User: The target is a bacterial DUF4387 domain-containing protein, possibly a single domain of it. Where does this 91-residue minibinder meet it?

Target: MAKLWQVTKLIRSKNSGPFELTFDIIFKERAVYEKVRDAKLINAEWFGKTYRMKPGLVAIINYDAATAIKITIPRPVISGDIDDGDVFGGQQYGPLVDLEVPA

Starting binder: ESIAEKLEKLVEKVNEIVPFFKDDDDDDDLEDLIEVLMDILEEFIEEIKGEDPEVVEELKELAAKLDDDNFESIDEVEEALEEFFEELMRR

The two are predicted to dock like this:
């Protein structure tokens, strides 16, 4: 088992207009990407629980040739505290970055 | 698997990576794209090390160009990649 950050080239989130947040994940190796994809370790239910929204609002696109996953969710309510310029602060990354995956 | 087949897979990967960074609603993230592309090229060069020195040298030149050139947009990077791979795959 490994942490997601250990097996990826890139993990990032960005605002996506007009009112969406995207997460970009690019894996170092195809074998690890396929295990994560096939086991559905990154899924709408997980995002829904983690970011407190209905799973049906979570969009996940697999880029198989690129060994990458793009996730889009509605931006959290504007009333969120923005201490560091991130809607949920830097800790929104924490759950995703430290996700345990087979390596 | 032949070098030509490996190159086709590399082209497929590159052709998906560029649009991944160009998503209509994403910020222009040129530096991240270049860093990811260089990493992909370096891994591929290592994979084919000893199989085709001419292709290895050409890929090293592309990586150096990505590192040293003042690309101003993802579109410029995409065009350079298309020109490079069209020439390389013609062999």
């Amino acid at each position: 088992m490994a942490k997601l950050w250990q097996v990826t080239k890139l993990i990032r989130s960005k605002n996506s207009g007009p009112f969406e947040l995207t997460f970009d994940i690019i894996f170092k190796e195809r074998a690890v990407y396929e295990k994560v994809r096939d086991a559905k370790l990154i899924n709408a239910e997980w995002f829904g629980k983690t970011y407190r929204m209905k799973p049906g609002l979570v969009a996940i696109i697999n880029y198989d040739a690129a060994t990458a996953i793009k996730i889009t969710i509605p931006r959290p309510v504007i009333s969120g505290d923005i201490d560091d310029g991130d809607v949920f602060g830097g800790q929104q990354y924490g759950p995703l970055v430290d996700l345990e995956v087979p390596a | 698997e032949s070098i030509a087949e490996k190159l086709e897979k590399l082209v497929e990967k590159v052709n998906e990576i560029v649009p991944f960074f160009k998503d209509d609603d994403d910020d222009d993230d040129l530096e991240d794209l270049i860093e990811v592309l260089m990493d992909i090229l370096e891994e591929f060069i290592e994979e084919i090390k000893g199989e085709d020195p001419e292709v290895v040298e050409e890929l090293k030149e592309l990586a150096a160009k990505l590192d040293d050139d003042n690309f101003e947009s993802i579109d410029e990077v995409e065009e350079a990649l298309e020109e490079f791979f069209e020439e390389l795959m013609r062999r």

Expert: The target's site combines strands carrying basic K9, R12, K14 and K70 and hydrophobic L10, I26 and Y63 with a helical stretch, D64 to A66. The binder faces it with its first two helices and their connecting loop. All structures and binding effects here are computed, not measured.

User: How does F20->Q + F21->Y + E43->I alter recognition of the target?

Expert: Predicted recognition worsens sharply. Originally, binder F20 and F21 cover the strands around target I26, and binder E43 pairs with target K9. This candidate has no reliable pose, perhaps because it both adds polarity at a hydrophobic patch and removes that charge pair.

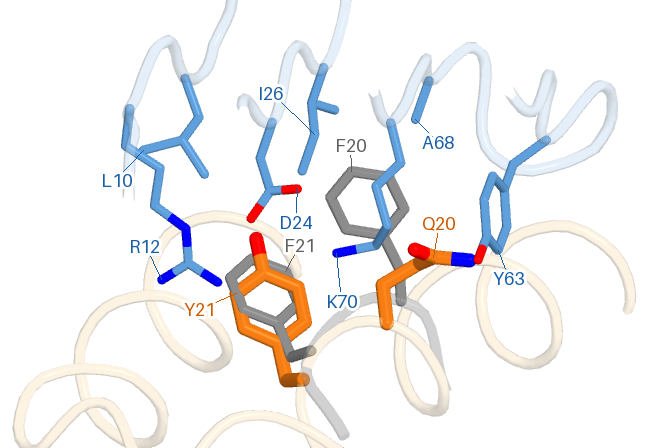
F20->Q + F21->Y overlaid on the earlier pose near target L10, I26 and Y63, with old side chains gray, new ones orange and target residues blue. Throughout, dashed lines are the polar contacts of just the one model drawn; the text goes by what most predictions agree on, which may be fewer bonds.

User: Would E16->D + F20->P + D39->W make a stronger or weaker binder?

Expert: Much weaker, by prediction. Binder E16 originally hydrogen-bonds to the backbone of target D64 to A66, and binder D39 pairs with target K9. No convincing complex emerges; proline may distort the first helix, though its effect is not isolated.

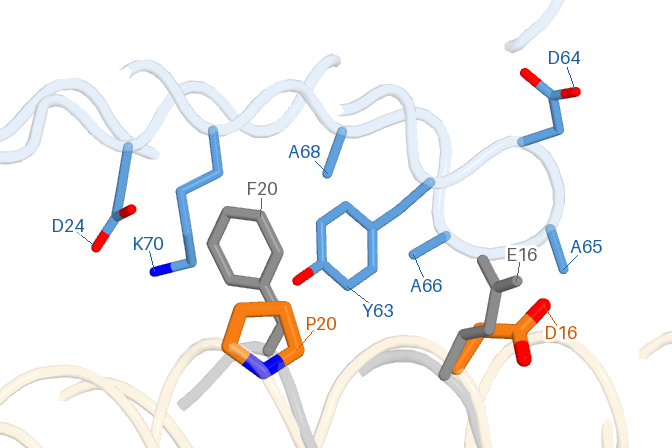
F20->P + E16->D overlaid on the earlier pose near target Y63 to A66 and K70.

User: Is K13->S + F20->W better, worse or a tie?

Expert: Far worse in the predictions, with no dependable placement. Serine shortens a side chain resting on target A65 and A66, while tryptophan may be too bulky for phenylalanine's place beside target Y63 and K70.

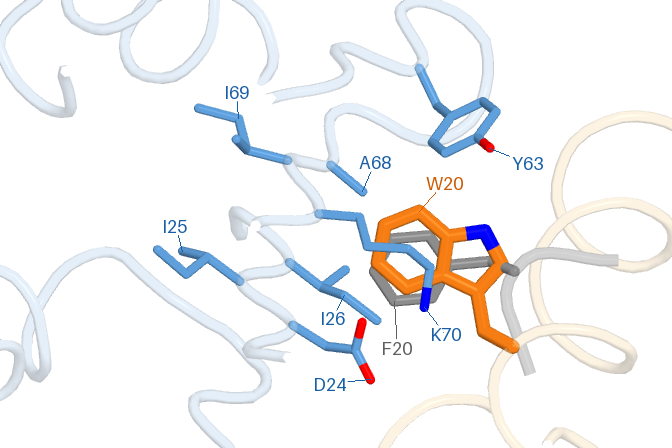
F20->W among target D24, I26, Y63 and K70.

User: Does D23->G + E43->R enhance binding?

Expert: No, it reduces predicted binding. Glycine loses the loop's contact with target K70. Binder R43 reaches target K28 and pairs with target E29, but gives up the salt bridge to target K9. The new contacts apparently do not cover the losses.

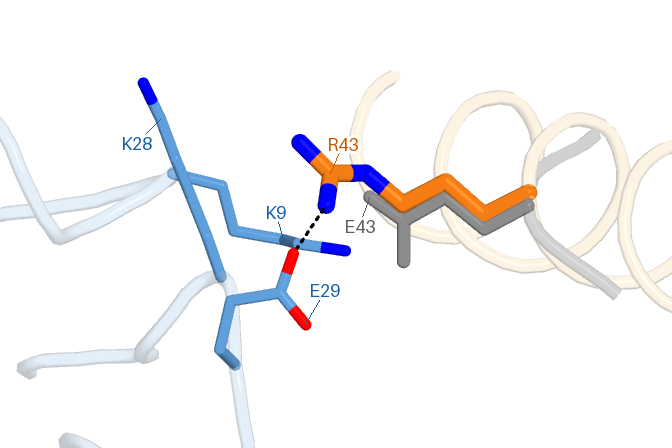
E43->R beside target K9, K28 and E29.

User: What does F21->M + D39->S do to recognition?

Expert: Predicted recognition improves, making this the running best. Binder F21 lay against target L10, R12 and I26; flexible methionine keeps the I26 contact, and its backbone hydrogen-bonds to R12. Binder S39 replaces a salt bridge to target K9 with a hydrogen bond. Either mutation could supply the gain.

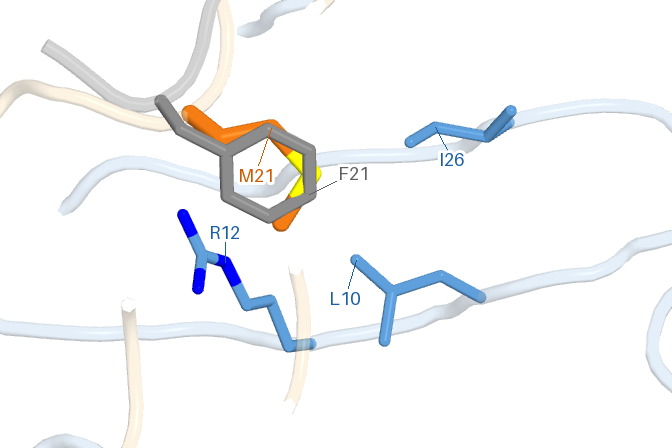
F21->M beside target L10, R12 and I26.

User: Is that design stronger or weaker with E12->L + I17->H?

Expert: It is expected to be much weaker. Binder position 12 only grazes target A65 either way. Binder H17 keeps isoleucine's neighbours, target I26 and A66, and adds a hydrogen bond to the A66 backbone, but hydrogen bonds elsewhere to target D64 and R12 disappear. A polar ring may suit this hydrophobic spot poorly.

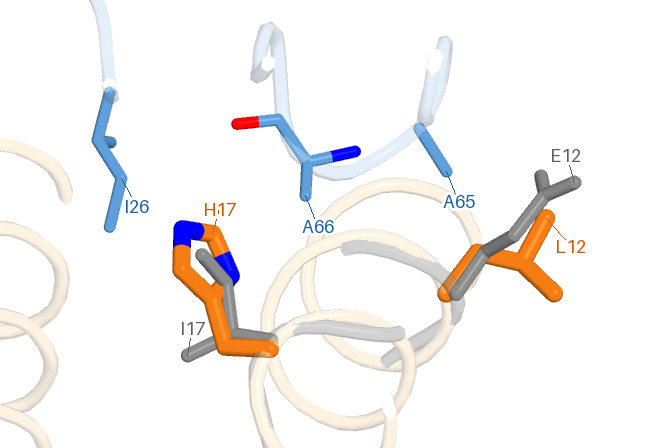
I17->H + E12->L near target I26, A65 and A66.

User: How would you tag I17->L + P19->Y + D32->E: better, worse or tie?

Expert: Better, as modelled, and all three join the running best. Binder L17 retains target I26 while releasing A66, and binder E32 preserves the salt bridge to target R12. Binder Y19 meets target Y63, where proline had no stable contact. Replacing proline may also steady the helix.

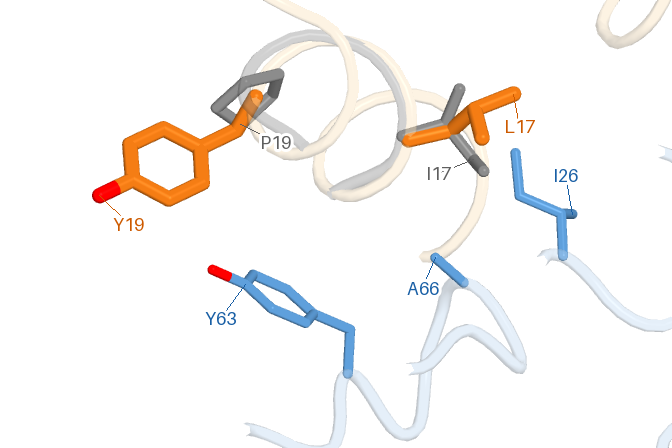
I17->L + P19->Y near target I26, Y63 and A66.

User: Is binding enhanced by D23->T + D26->Y + E43->W?

Expert: No, predicted binding falls steeply, leaving no trustworthy pose. In the running best, binder D23 and D26 pair with target K14, and binder E43 with target K9. Removing three acids plausibly spoils the match to this basic surface.

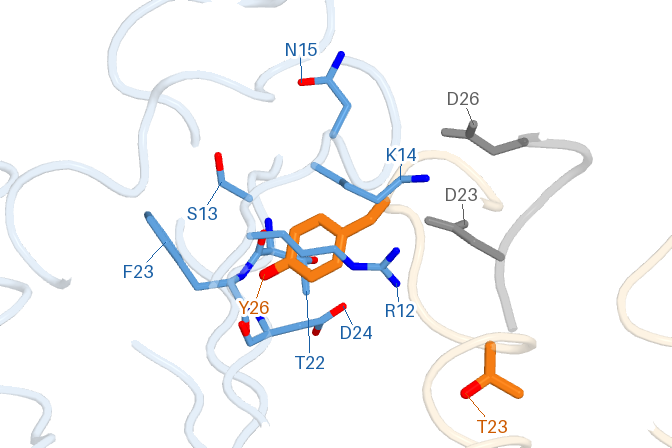
D23->T + D26->Y overlaid on the earlier pose near target R12, K14 and T22.

User: How does V36->I + I40->L affect recognition?

Expert: Modelled recognition worsens. Binder position 36 moves from target I26 to L10, and binder L40 hardly reaches target K9, which isoleucine rested against. Binder D29 also loses its packing against target K14. Even among similar hydrophobic residues, shape seems to matter.

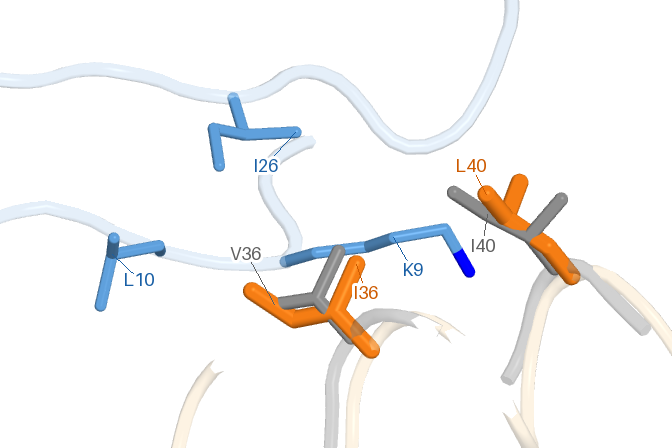
V36->I + I40->L beside target K9, L10 and I26.

User: Stronger or weaker with E16->M + S39->Q?

Expert: Weaker, by prediction. Methionine still lies against target Y63, A65 and A66, but cannot make glutamate's hydrogen bonds to the target backbone. Binder Q39 touches target K9 without serine's hydrogen bond, and binder K13 now sits near that like charge. Packing alone seems a poor substitute for these polar contacts.

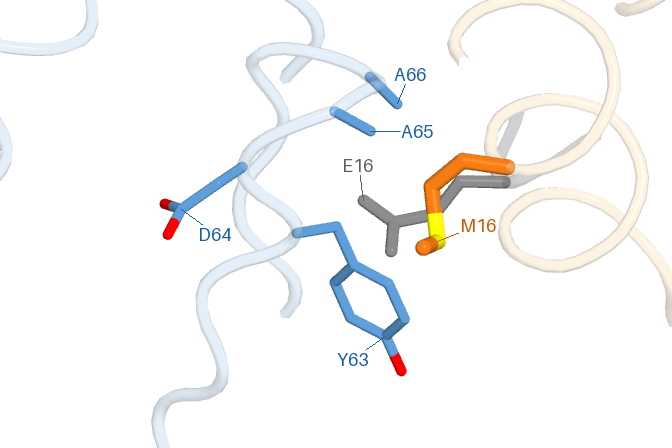
E16->M beside target Y63 to A66.

User: Better, worse or tie for F20->L + D26->E + E43->Y?

Expert: Far worse, as computed. Leucine replaces a ring with broad contacts around target I26 and Y63, glutamate lengthens an acid paired with target K14, and tyrosine removes a charge facing target K9. Without a credible pose, the cause stays unclear.

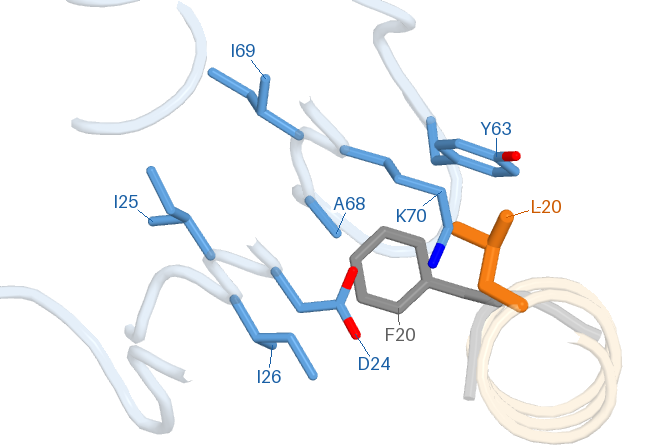
F20->L overlaid on the earlier pose near target I26, Y63 and K70.

User: Does K13->F + F20->W improve binding?

Expert: No, predicted binding drops greatly, and the binder has no settled placement. Large rings replace the lysine beside target A65 and A66 and the phenylalanine beside target Y63. Tryptophan is again a suspect, but both candidates carrying it also alter binder K13.

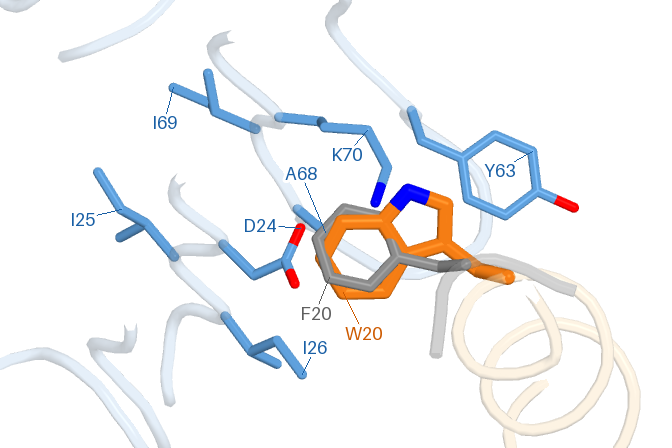
F20->W near target D24, I26, Y63 and K70.

User: How does recognition change with E16->Q + F20->V + E43->D?

Expert: It improves in the predictions, and this becomes the running best. Binder Q16 keeps hydrogen bonds to the backbone of target A65 and A66, though not D64, and binder D43 still pairs with target K9. Valine gives up most of phenylalanine's packing but retains target Y63 and the hydrogen bond from its own backbone to target K70.

Meanwhile, binder M21 regains a backbone hydrogen bond to target R12, absent in the previous running best, and binder V36 shifts from target I26 to L10. The smaller valine may let the helices settle differently, although no mutation can take sole credit.

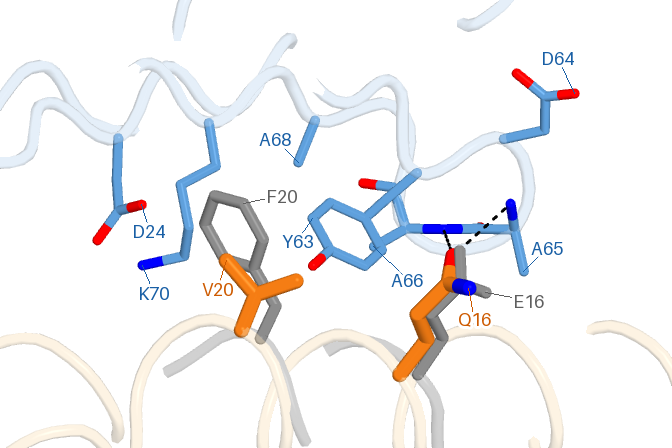
F20->V + E16->Q near target Y63 to A66 and K70.

User: Would E12->A + L62->F bind more strongly or more weakly?

Expert: Neither; predicted binding is comparable, so the running best stands. Alanine loosens the contact with target A65, and binder position 62, in the third helix, has no lasting target contact either way. Binder D23 loses a salt bridge to target K70 at little apparent cost.

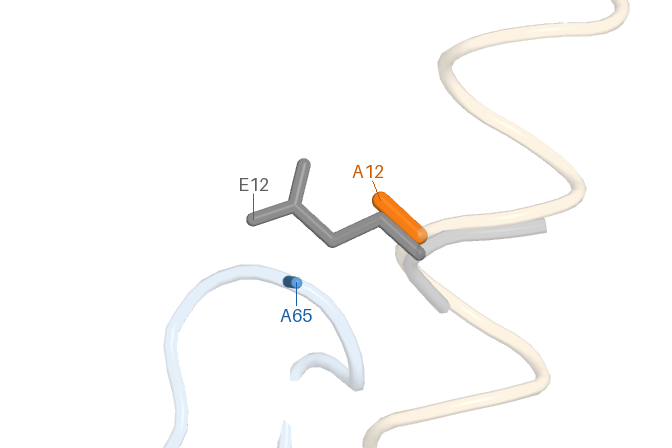
E12->A beside target A65.

User: Which tag fits V20->W + M21->D + D43->W: better, worse or tie?

Expert: Worse by a wide predicted margin, with no reliable complex. Aspartate puts a charge where methionine nestled against target L10, R12 and I26. The tryptophans add bulk near target Y63 and remove an acid paired with target K9. Any of these could contribute.

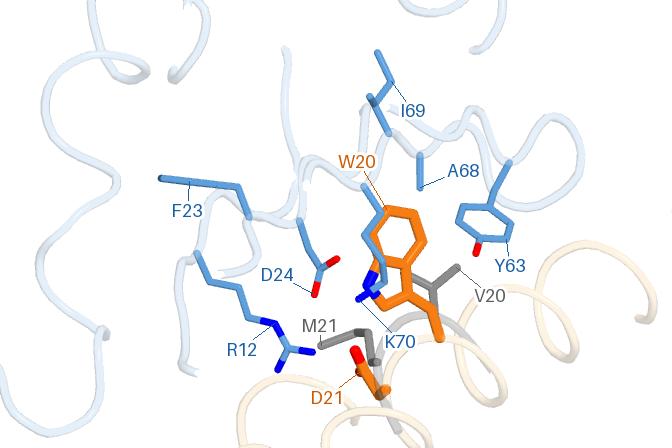
V20->W + M21->D overlaid on the earlier pose near target R12, D24, Y63 and K70.

User: Does Y19->V + S39->W enhance binding?

Expert: No, it greatly reduces modelled binding. Valine only brushes target Y63, tyrosine's former partner. Tryptophan lies against target K9 and K28 without serine's hydrogen bond. The binder shifts, perhaps to accommodate that ring, and its M21 and I40 lose contact with target L10 and K9 respectively.

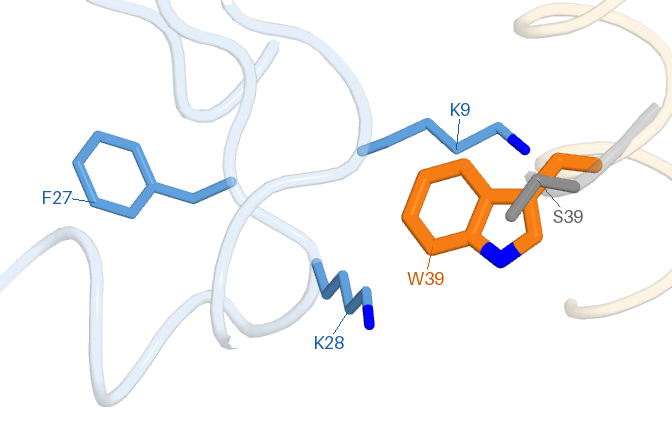
S39->W beside target K9, F27 and K28.

User: Which design is best overall?

Expert: The one carrying E16->Q + I17->L + P19->Y + F20->V + F21->M + D32->E + D39->S + E43->D. It is predicted to bind far better than the start, with a confidently modelled interface.

Final binder: ESIAEKLEKLVEKVNQLVYVMKDDDDDDDLEELIEVLMSILEDFIEEIKGEDPEVVEELKELAAKLDDDNFESIDEVEEALEEFFEELMRR

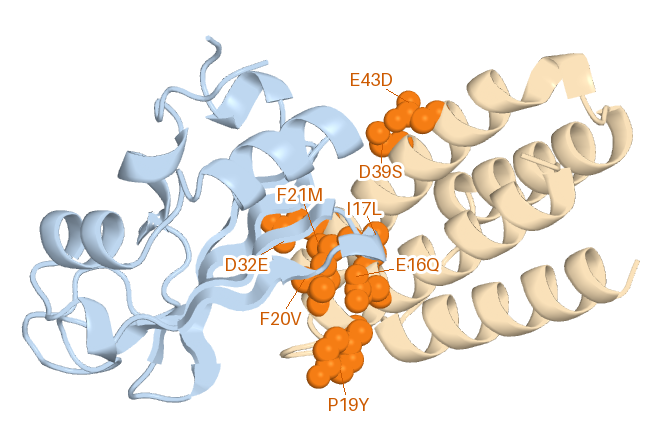
The whole final complex, with the target pale blue, the binder pale orange and side chains that differ from the start as orange spheres.

User: What does this target want from a binder?

Expert: On the binder's first helix, the predictions favor moderately sized hydrophobic residues, L17, V20 and M21, over target L10, I26 and Y63, with binder Y19 also against Y63. They favor a side chain at binder position 16, such as glutamine, that can hydrogen-bond to the backbone of target A65 and A66.

Along the loop and second helix, they favor acids at binder positions 23, 29, 32 and 43, facing target K70, K14, R12 and K9. Small, polar binder S39 suits target K9, with binder V36 and I40 supplying nearby packing.

They disfavor candidates with tryptophan at binder position 20 or 39, histidine at 17, aspartate at 21, or no acid at 43. Because the mutations come in groups, each single-position preference remains an inference.